# Reshaping a nanobody against the P/Homo B domain of PCSK5

The target was the P/Homo B domain of rat proprotein convertase subtilisin/kexin type 5 (PCSK5): TVPQQHVCVESTDRQIKTIRPNSAVRSIYKASGCSDNPNHHVNYLEHVVVRITITHPRRGDLAIYLTSPSGTRSQLLANRLFDHSMEGFKNWEFMTIHCWGERAAGDWVLEVYDTPSQLRNFKTPGKLKEWSLVLYGTSVQ

The starting binder was a nanobody of 115 residues: QLQLVESGGGLVQAGGSMRLSCAASRNSGGYAVGWHRQAPGKQRELVAKIYVGDETYADSVKGRFTISRDNTKNTVYLQMNSLKVEDTAVYYCAAIKNFQFGSYWGQGTQVTVSS

In silico complex, binder last:
């Protein structure tokens, strides 16, 4: 039989962090996998979605990585030379399946790198305003 | 929709080898594919998975099992060597894809390892 898939939404940390050119910000979120709610409890992962809000003068200069509690590092977003947008990301969803089968609970680490391209007009820092996790998986493996 | 069909299971003596096949109904190159097993009275466990050339194995099967993919045949294989009685289980093939929720599962194939 196929285990029932659950969805667990983990609340965001609203602590704003400045993203300086040629540097990275690191933000850690301790997830429980909704262990208090049997209808939403995710113990073993399938899909992982990160919702991110960032302001930044050139969106293509950003690269984003997520590291799971087991240490699996997933690239959520690569640098894109022709993404000139000044609009950043507003509650934008990024998905990975690299963590399939791993335990959900523990420290999740988000890293946002700012690598200015030759096409960047302004070196104004960006801001990581908030992020959250949407964990998809099962309570049994 | 993607359909998965397992084959290759059966009875084998301890110490022996067996290869399971998971045939996909269409191009499965963008999917992560995994083999799970469920022994009587135990929880289902992920045994091996393959995604974009990366292979991962449960500790209990490392060095004995090998997962591989043949994209020309849309088939994923599980080569099981040095089989033990505790490898006895129903083996299920499963697949998930980035940017698509849900999962696809085969019906399962029985592997029985006799002493």
């Amino acid at each position: 039989t196929v285990p029932q898939q659950h969805v667990c939404v983990e609340s965001t940390d609203r602590q704003i962090k400045t993203i300086r050119p040629n540097s990275a910000v690191r933000s850690i979120y301790k997830a429980s996998g909704c262990s208090d709610n049997p209808n939403h409890h995710v113990n073993y992962l399938e899909h992982v979605v990160v919702r991110i809000t960032i302001t930044h003068p050139r969106r293509g200069d950003l690269a984003i990585y997520l590291t799971s509690p087991s240490g699996t590092r997933s690239q959520l977003l690569a640098n894109r030379l022709f993404d000139h947008s000044m609009e950043g990301f507003k509650n934008w969803e990024f998905m990975t399946i690299h963590c399939w089968g791993e335990r959900a609970a523990g420290d999740w680490v988000l890293e946002v790198y700012d690598t200015p391209s030759q096409l960047r007009n302004f070196k104004t820092p960006g801001k990581l305003k908030e992020w959250s996790l949407v964990l998809y998986g099962t309570s049994v493996q | 929709q993607l359909q998965l069909v397992e084959s290759g299971g059966g009875l084998v003596q301890a110490g022996g080898s067996m290869r399971l096949s998971c045939a996909a109904s269409r191009n499965s190159g963008g999917y992560a594919v995994g083999w799970h097993r469920q022994a009587p009275g135990k929880q289902r466990e992920l045994v091996a998975k393959i995604y974009v050339g990366d292979e991962t194995y449960a500790d209990s099967v490392k060095g004995r099992f090998t997962i591989s993919r043949d994209n020309t045949k849309n088939t994923v294989y599980l080569q099981m060597n040095s089989l033990k009685v505790e490898d006895t289980a129903v083996y299920y093939c499963a697949a998930i894809k980035n940017f698509q929720f849900g999962s696809y599962w085969g019906q399962g194939t029985q592997v029985t390892v006799s002493s």

The site combined a target loop carrying Ile97, His98 and Trp100, strand residues including Glu46, His47, Met95 and Tyr136, and the ends of the target chain. The binder's CDR3 lay across strands and loop, while CDR1, CDR2 and the framework also met the loop. Numbering runs sequentially along each chain and follows no antibody scheme. All structures and binding effects were computed, not measured.

## Round 1: K97T

For this binder, K97T was predicted to help binding, and it became the current lead. This CDR3 position kept its hydrogen bond to target His47, made through the backbone and so available to either residue. Elsewhere, binder Asp54 gained a hydrogen bond to target His98, which may have outweighed the packing lost at target Met95.

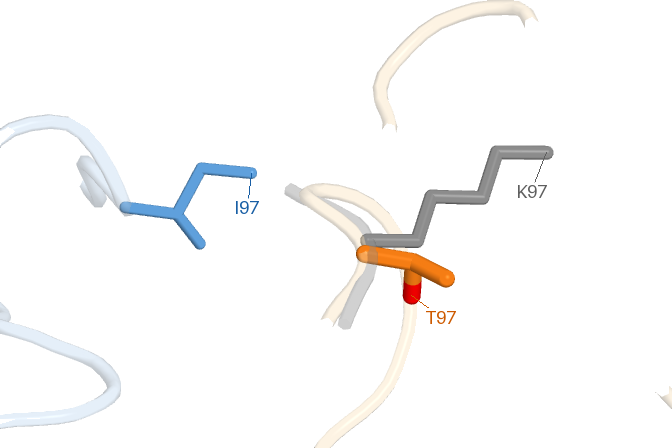
K97T near target Ile97, with the old side chain gray, the new one orange and target residues blue. Dashes in these pictures mark polar contacts in a single prediction; the text goes by what most predictions agree on, which may be fewer bonds.

## Round 2: F101P

F101P left the predicted hold far looser than the current lead's. In CDR3, Phe101 had rested against target His47, Val49 and Tyr136; with proline, no reliable pose emerged. Proline has less reach and restricts the backbone, and either could have hurt.

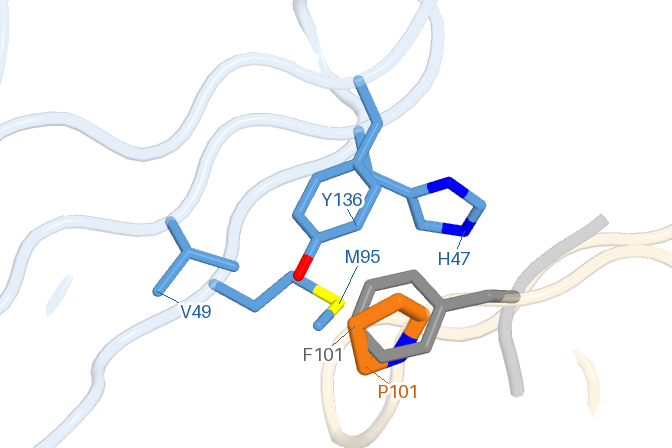
F101P beside target His47, Val49, Met95 and Tyr136.

## Round 3: F101L + S103T

Introducing F101L + S103T slightly improved predicted binding, and both replacements were kept. Leucine preserved the contacts with target His47 and Tyr136 but lost Val49. Nearby in CDR3, serine had only grazed the target, whereas threonine hydrogen-bonded to target Glu46 and Trp100 and packed against the latter. Its extra methyl group may help position the hydroxyl, though neither replacement was tested alone. Binder Lys49 also gained a salt bridge to target Glu102.

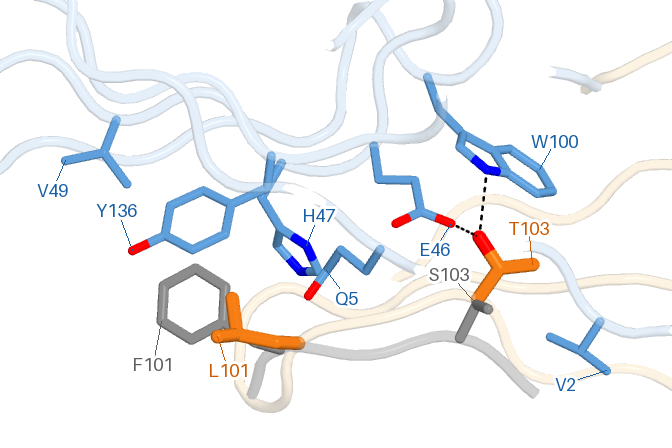
F101L + S103T among target Glu46, His47, Trp100 and Tyr136.

## Round 4: V52D + N98L + Q100E

V52D + N98L + Q100E helped modelled binding a little and was carried forward. Binder Leu98 covered target Met95 and Ile97, where asparagine had reached only Met95. A greasy side chain plausibly suits that pair, but the credit cannot be divided. Binder position 52 stayed out of steady contact, and position 100 lost its backbone hydrogen bond to target His47.

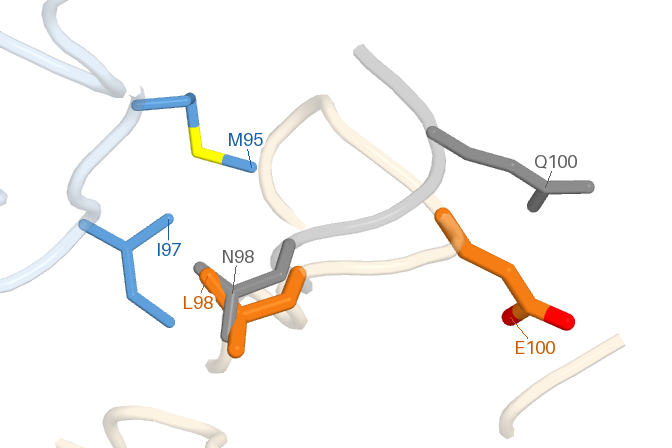
N98L + Q100E with target Met95 and Ile97.

## Round 5: A94I + L98Y + L101S

With A94I + L98Y + L101S, the computed grip was much weaker. The original residues had touched target Trp100, Met95, Ile97 and His47, and the variant had no dependable pose. Crowding at binder positions 94 or 98, or lost hydrophobic surface at 101, could each have contributed.

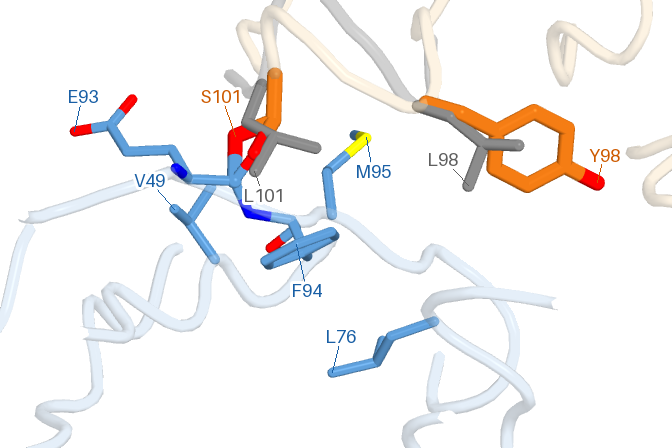
L101S + L98Y near target Val49, Phe94 and Met95, with the old binder laid onto the new pose.

## Round 6: A94V

On its own, A94V severely impaired predicted binding. Binder Ala94, at the base of CDR3, had sat against target Trp100, and with valine the complex could not be placed with confidence. The space apparently fits a methyl group but not a branched side chain.

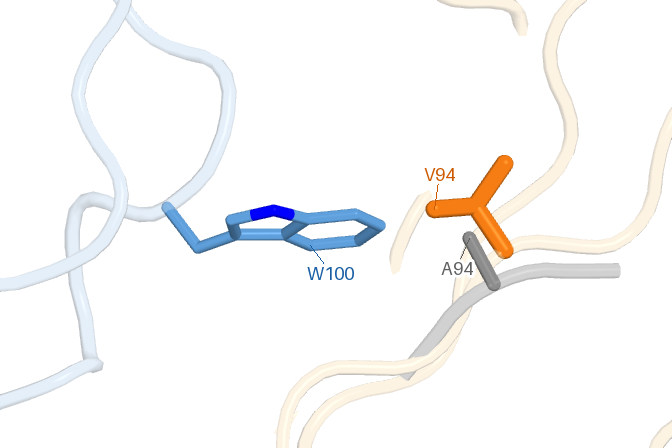
A94V next to target Trp100.

## Round 7: A94L + L101W

A94L + L101W was predicted to hinder binding greatly. No trustworthy pose remained after enlarging the residues that had faced target Trp100, His47 and Met95. That fits a size limit at binder position 94, although the new tryptophan may have added its own trouble.

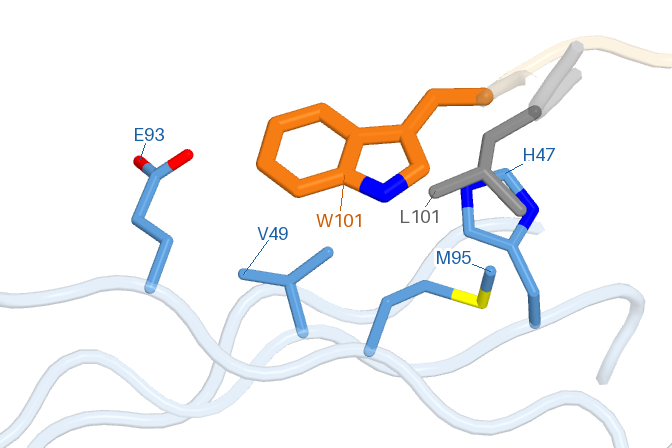
L101W near target His47, Val49 and Met95, with the old binder overlaid on the new pose.

## Round 8: Y51H + L101Y + G102Q

Y51H + L101Y + G102Q left the modelled hold far looser. Binder His51 kept the packing against target Ile97 and His98 and added a hydrogen bond to His98. Binder Tyr101 retained leucine's partners and gained a backbone hydrogen bond to target Gln5, while position 102 remained peripheral. Elsewhere, binder Asp54 lost its bond to target His98, and binder Leu98 left target Met95. This mixed exchange does not readily explain so large a drop.

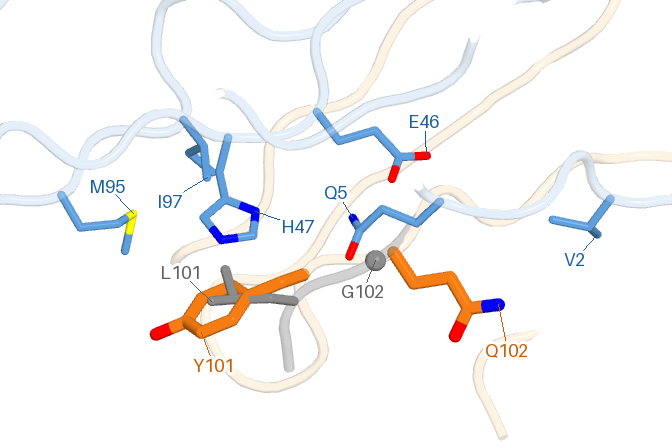
L101Y + G102Q among target Gln5, Glu46, His47 and Met95.

## Round 9: G30D + I96L

In this binder, G30D + I96L impaired computed binding. Position 30 in CDR1 only brushed target Ile97, before and after. Binder Leu96 kept isoleucine's contacts with target Glu46, Ile97 and Trp100 and added His47, but binder Leu98 and Leu101 both lost target Met95. The different branching may have nudged CDR3, though the aspartate cannot be ruled out.

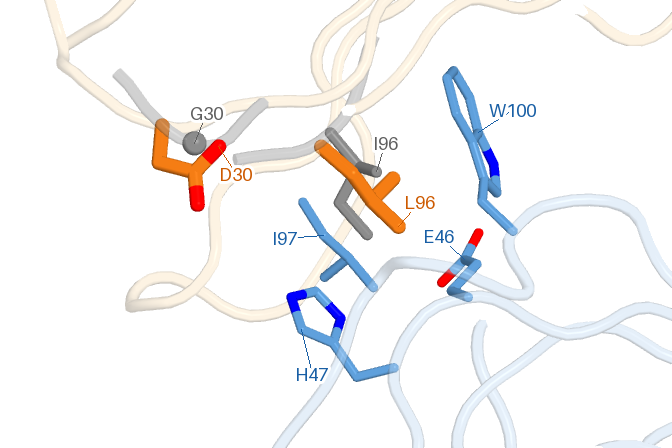
I96L + G30D with target Glu46, His47, Ile97 and Trp100.

## Round 10: G30V + D54H + G102L

G30V + D54H + G102L was roughly binding-neutral in the prediction, so the current lead stayed. The pose shifted, and binder Leu102 reached target Val2 and Gln5, where glycine had offered little. Binder Val30 had no lasting contact, and His54 lacked aspartate's bond to target His98. Gains and losses may have cancelled.

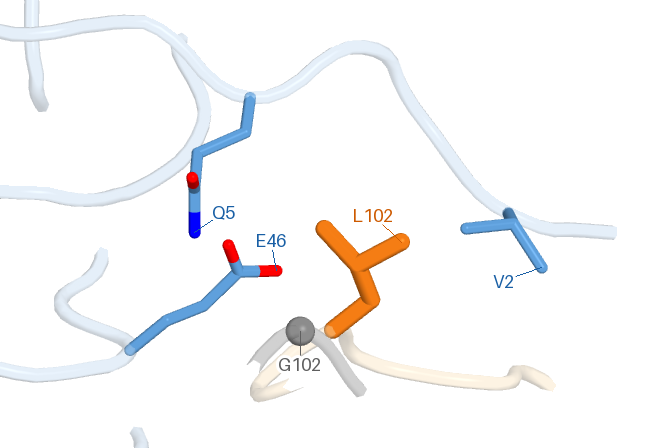
G102L beside target Val2, Gln5 and Glu46.

## Round 11: D54Q + A94V

D54Q + A94V loosened the expected hold drastically. Binder Asp54 had bonded to target His98 and binder Ala94 had touched target Trp100, but now no convincing complex formed. A94V alone had done the same, so this says little about glutamine.

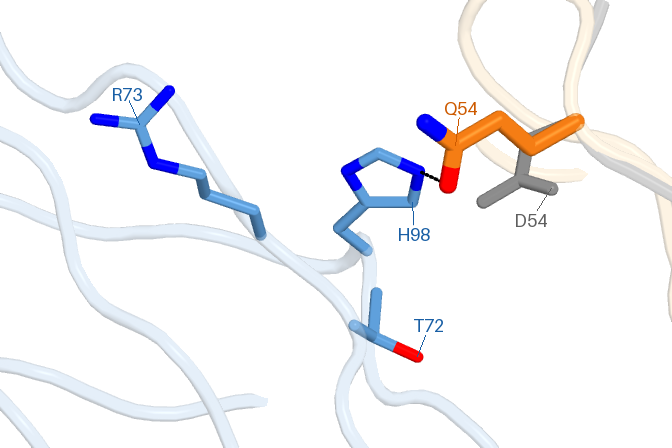
D54Q with target Thr72, Arg73 and His98.

## Round 12: T97S + T103Q

Introducing T97S + T103Q sharply impaired predicted binding, leaving the pose uncertain. Binder Thr97 had only skimmed target Ile97, while binder Thr103 had hydrogen-bonded to target Glu46 and Trp100. The longer glutamine may overshoot those partners, but its effect was not isolated.

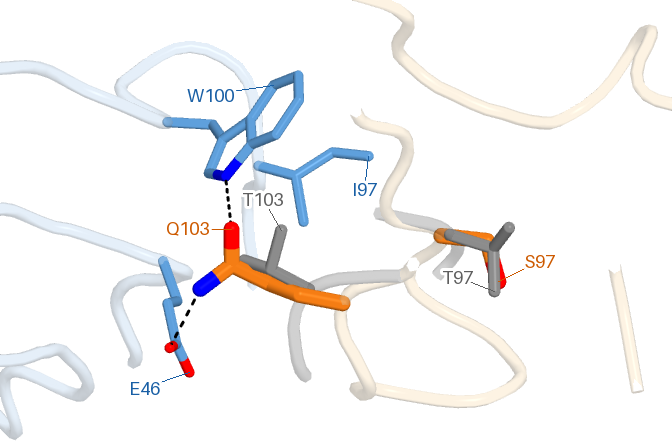
T103Q + T97S near target Glu46, Ile97 and Trp100.

## Round 13: Y51H

Y51H alone strongly hindered modelled binding. In CDR2, tyrosine had lain against target Ile97 and His98; histidine kept only His98. Binder Asp54 also lost its hydrogen bond to that residue. This replacement could have accounted for much of the drop in round 8.

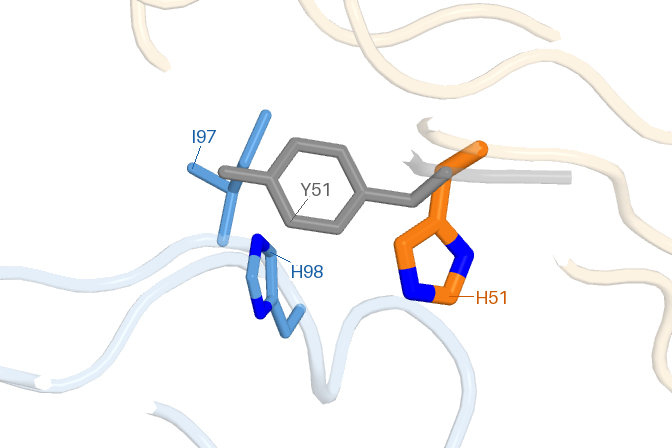
Y51H beside target Ile97 and His98.

## Round 14: Y51D

Y51D left the predicted hold about as it was and was not adopted. Aspartate traded tyrosine's packing for a hydrogen bond to target His98, so a ring was not essential. Binder Asp54 again lost its bond, and the new carboxylate perhaps stood in for it in a way that histidine could not.

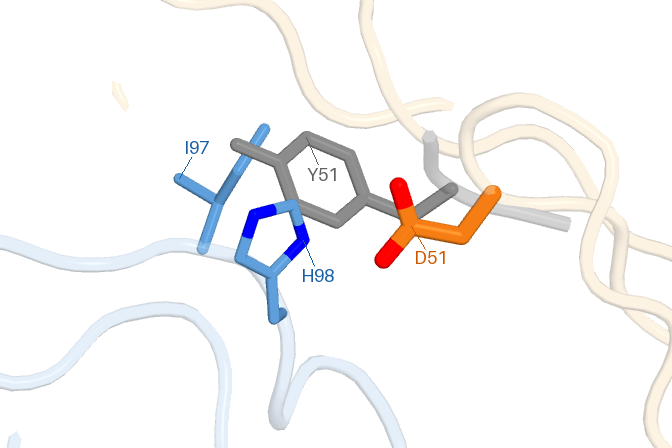
Y51D beside target Ile97 and His98.

## Round 15: V33W + Y51S + T103W

Together, V33W + Y51S + T103W badly impaired computed binding, and no credible pose was found. Tryptophans replaced binder Val33, at the fringe of target Trp100, and binder Thr103, which had bonded to it. Serine removed the ring facing target Ile97 and His98. Crowding and lost contacts are both plausible causes.

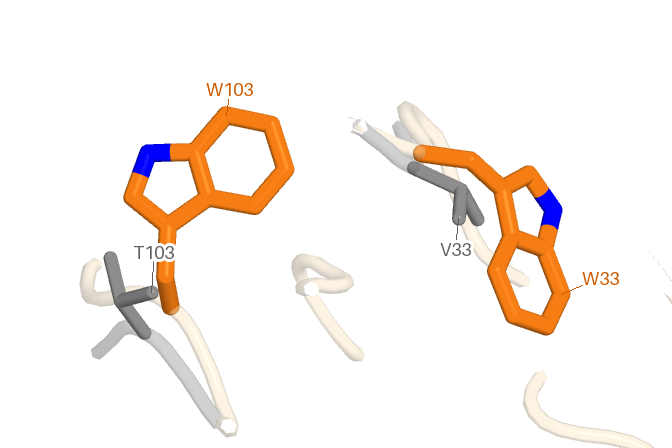
T103W + V33W, with the old binder laid onto the new pose and no target residue close enough to draw.

## Round 16: S28I + I96A

S28I + I96A was predicted to help binding greatly and became the current lead. Position 28 in CDR1 had no stable contact in either form. At binder position 96, alanine kept target Trp100 but gave up Glu46 and Ile97. Meanwhile, binder Thr97 regained its backbone hydrogen bond to target His47, binder Leu98 reached target Thr96, and binder Arg44 bonded to the backbone of target Thr1. A smaller side chain may have let CDR3 settle better, although S28I could also have contributed.

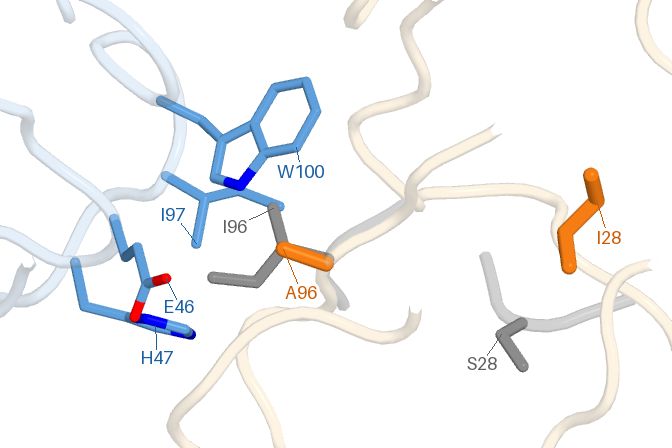
I96A + S28I with target Glu46, His47, Ile97 and Trp100.

## Round 17: G102R + T103H

G102R + T103H made the modelled grip far looser. Binder Arg102 found no steady partner. Binder His103 still hydrogen-bonded to target Trp100 but no longer packed against it, and it touched target Glu46 without bonding. The ring apparently could not reproduce threonine's compact bridge, though arginine may share the blame.

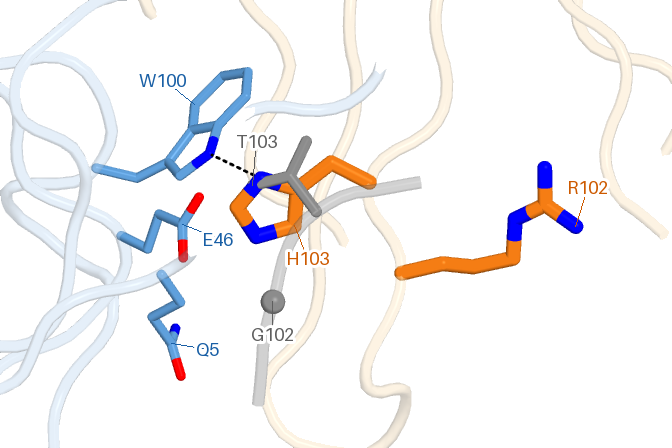
T103H + G102R near target Gln5, Glu46 and Trp100.

## Round 18: A32Y + D54Y

Adding A32Y + D54Y heavily impaired predicted binding. In CDR1, Tyr32 kept alanine's contacts with target Ile97 and Trp100 and added packing and a hydrogen bond to His98. However, binder positions 54 and 49 both lost their hydrogen bonds to that histidine. The new contacts seem to have been a poor trade for the existing polar network.

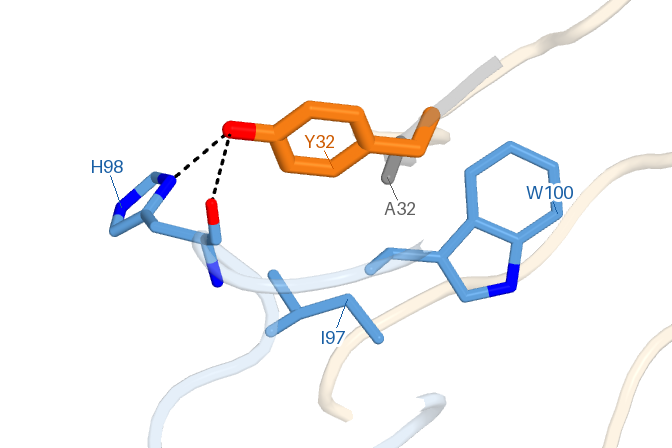
A32Y with target Ile97, His98 and Trp100.

## Round 19: L101P

For this binder, L101P hindered computed binding. Leucine had leaned on target His47 and Tyr136, whereas proline made no sustained contact, and binder Thr97 lost its backbone bond to target His47. As in round 2, proline probably cost both packing and loop shape.

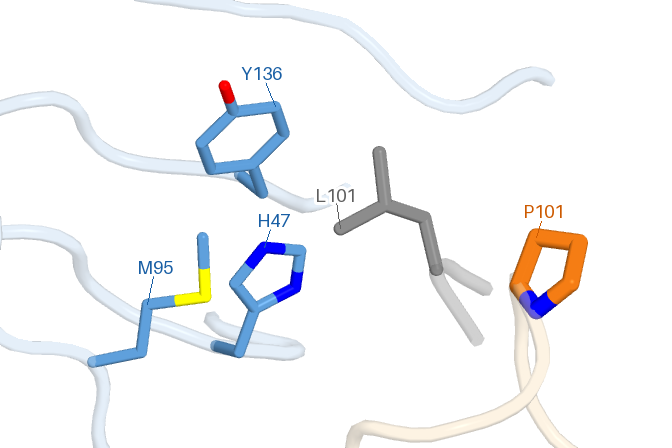
L101P near target His47, Met95 and Tyr136.

## The resulting design

The best design came from round 16 and carried S28I + V52D + I96A + K97T + N98L + Q100E + F101L + S103T. It was predicted to bind far better than the start, with a confidently modelled interface.

Its sequence was: QLQLVESGGGLVQAGGSMRLSCAASRNIGGYAVGWHRQAPGKQRELVAKIYDGDETYADSVKGRFTISRDNTKNTVYLQMNSLKVEDTAVYYCAAATLFELGTYWGQGTQVTVSS

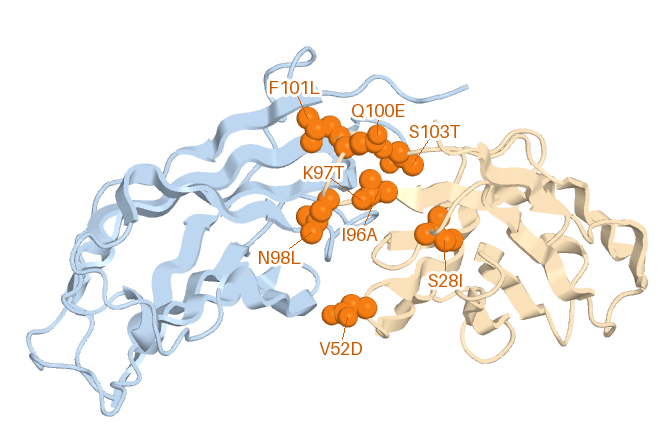
The whole final complex, with the target pale blue, the binder pale orange and side chains that differ from the start as orange spheres.

## What this target wants

The predictions favor compact side chains around target Trp100: alanine at binder positions 32, 94 and 96, and threonine at 103, whose hydroxyl can also reach target Glu46. The evidence is cleanest at 94, since the other three were changed only in combination.

They also favor hydrophobic cover, with binder Leu98 over target Met95 and Ile97, and binder Leu101 against target His47 and Tyr136. Target His98 appears to want polar partners: binder Lys49 bonds to its backbone while pairing with target Glu102, and binder Asp54 supplies a carboxylate. At binder position 51, tyrosine and aspartate serve about equally.

The predictions argue against enlarging binder Ala94, placing histidine at 51 or proline at 101 and, less certainly, adding bulk at 32 or 103. Extra contacts were a poor guide to predicted binding when they came at the expense of existing ones.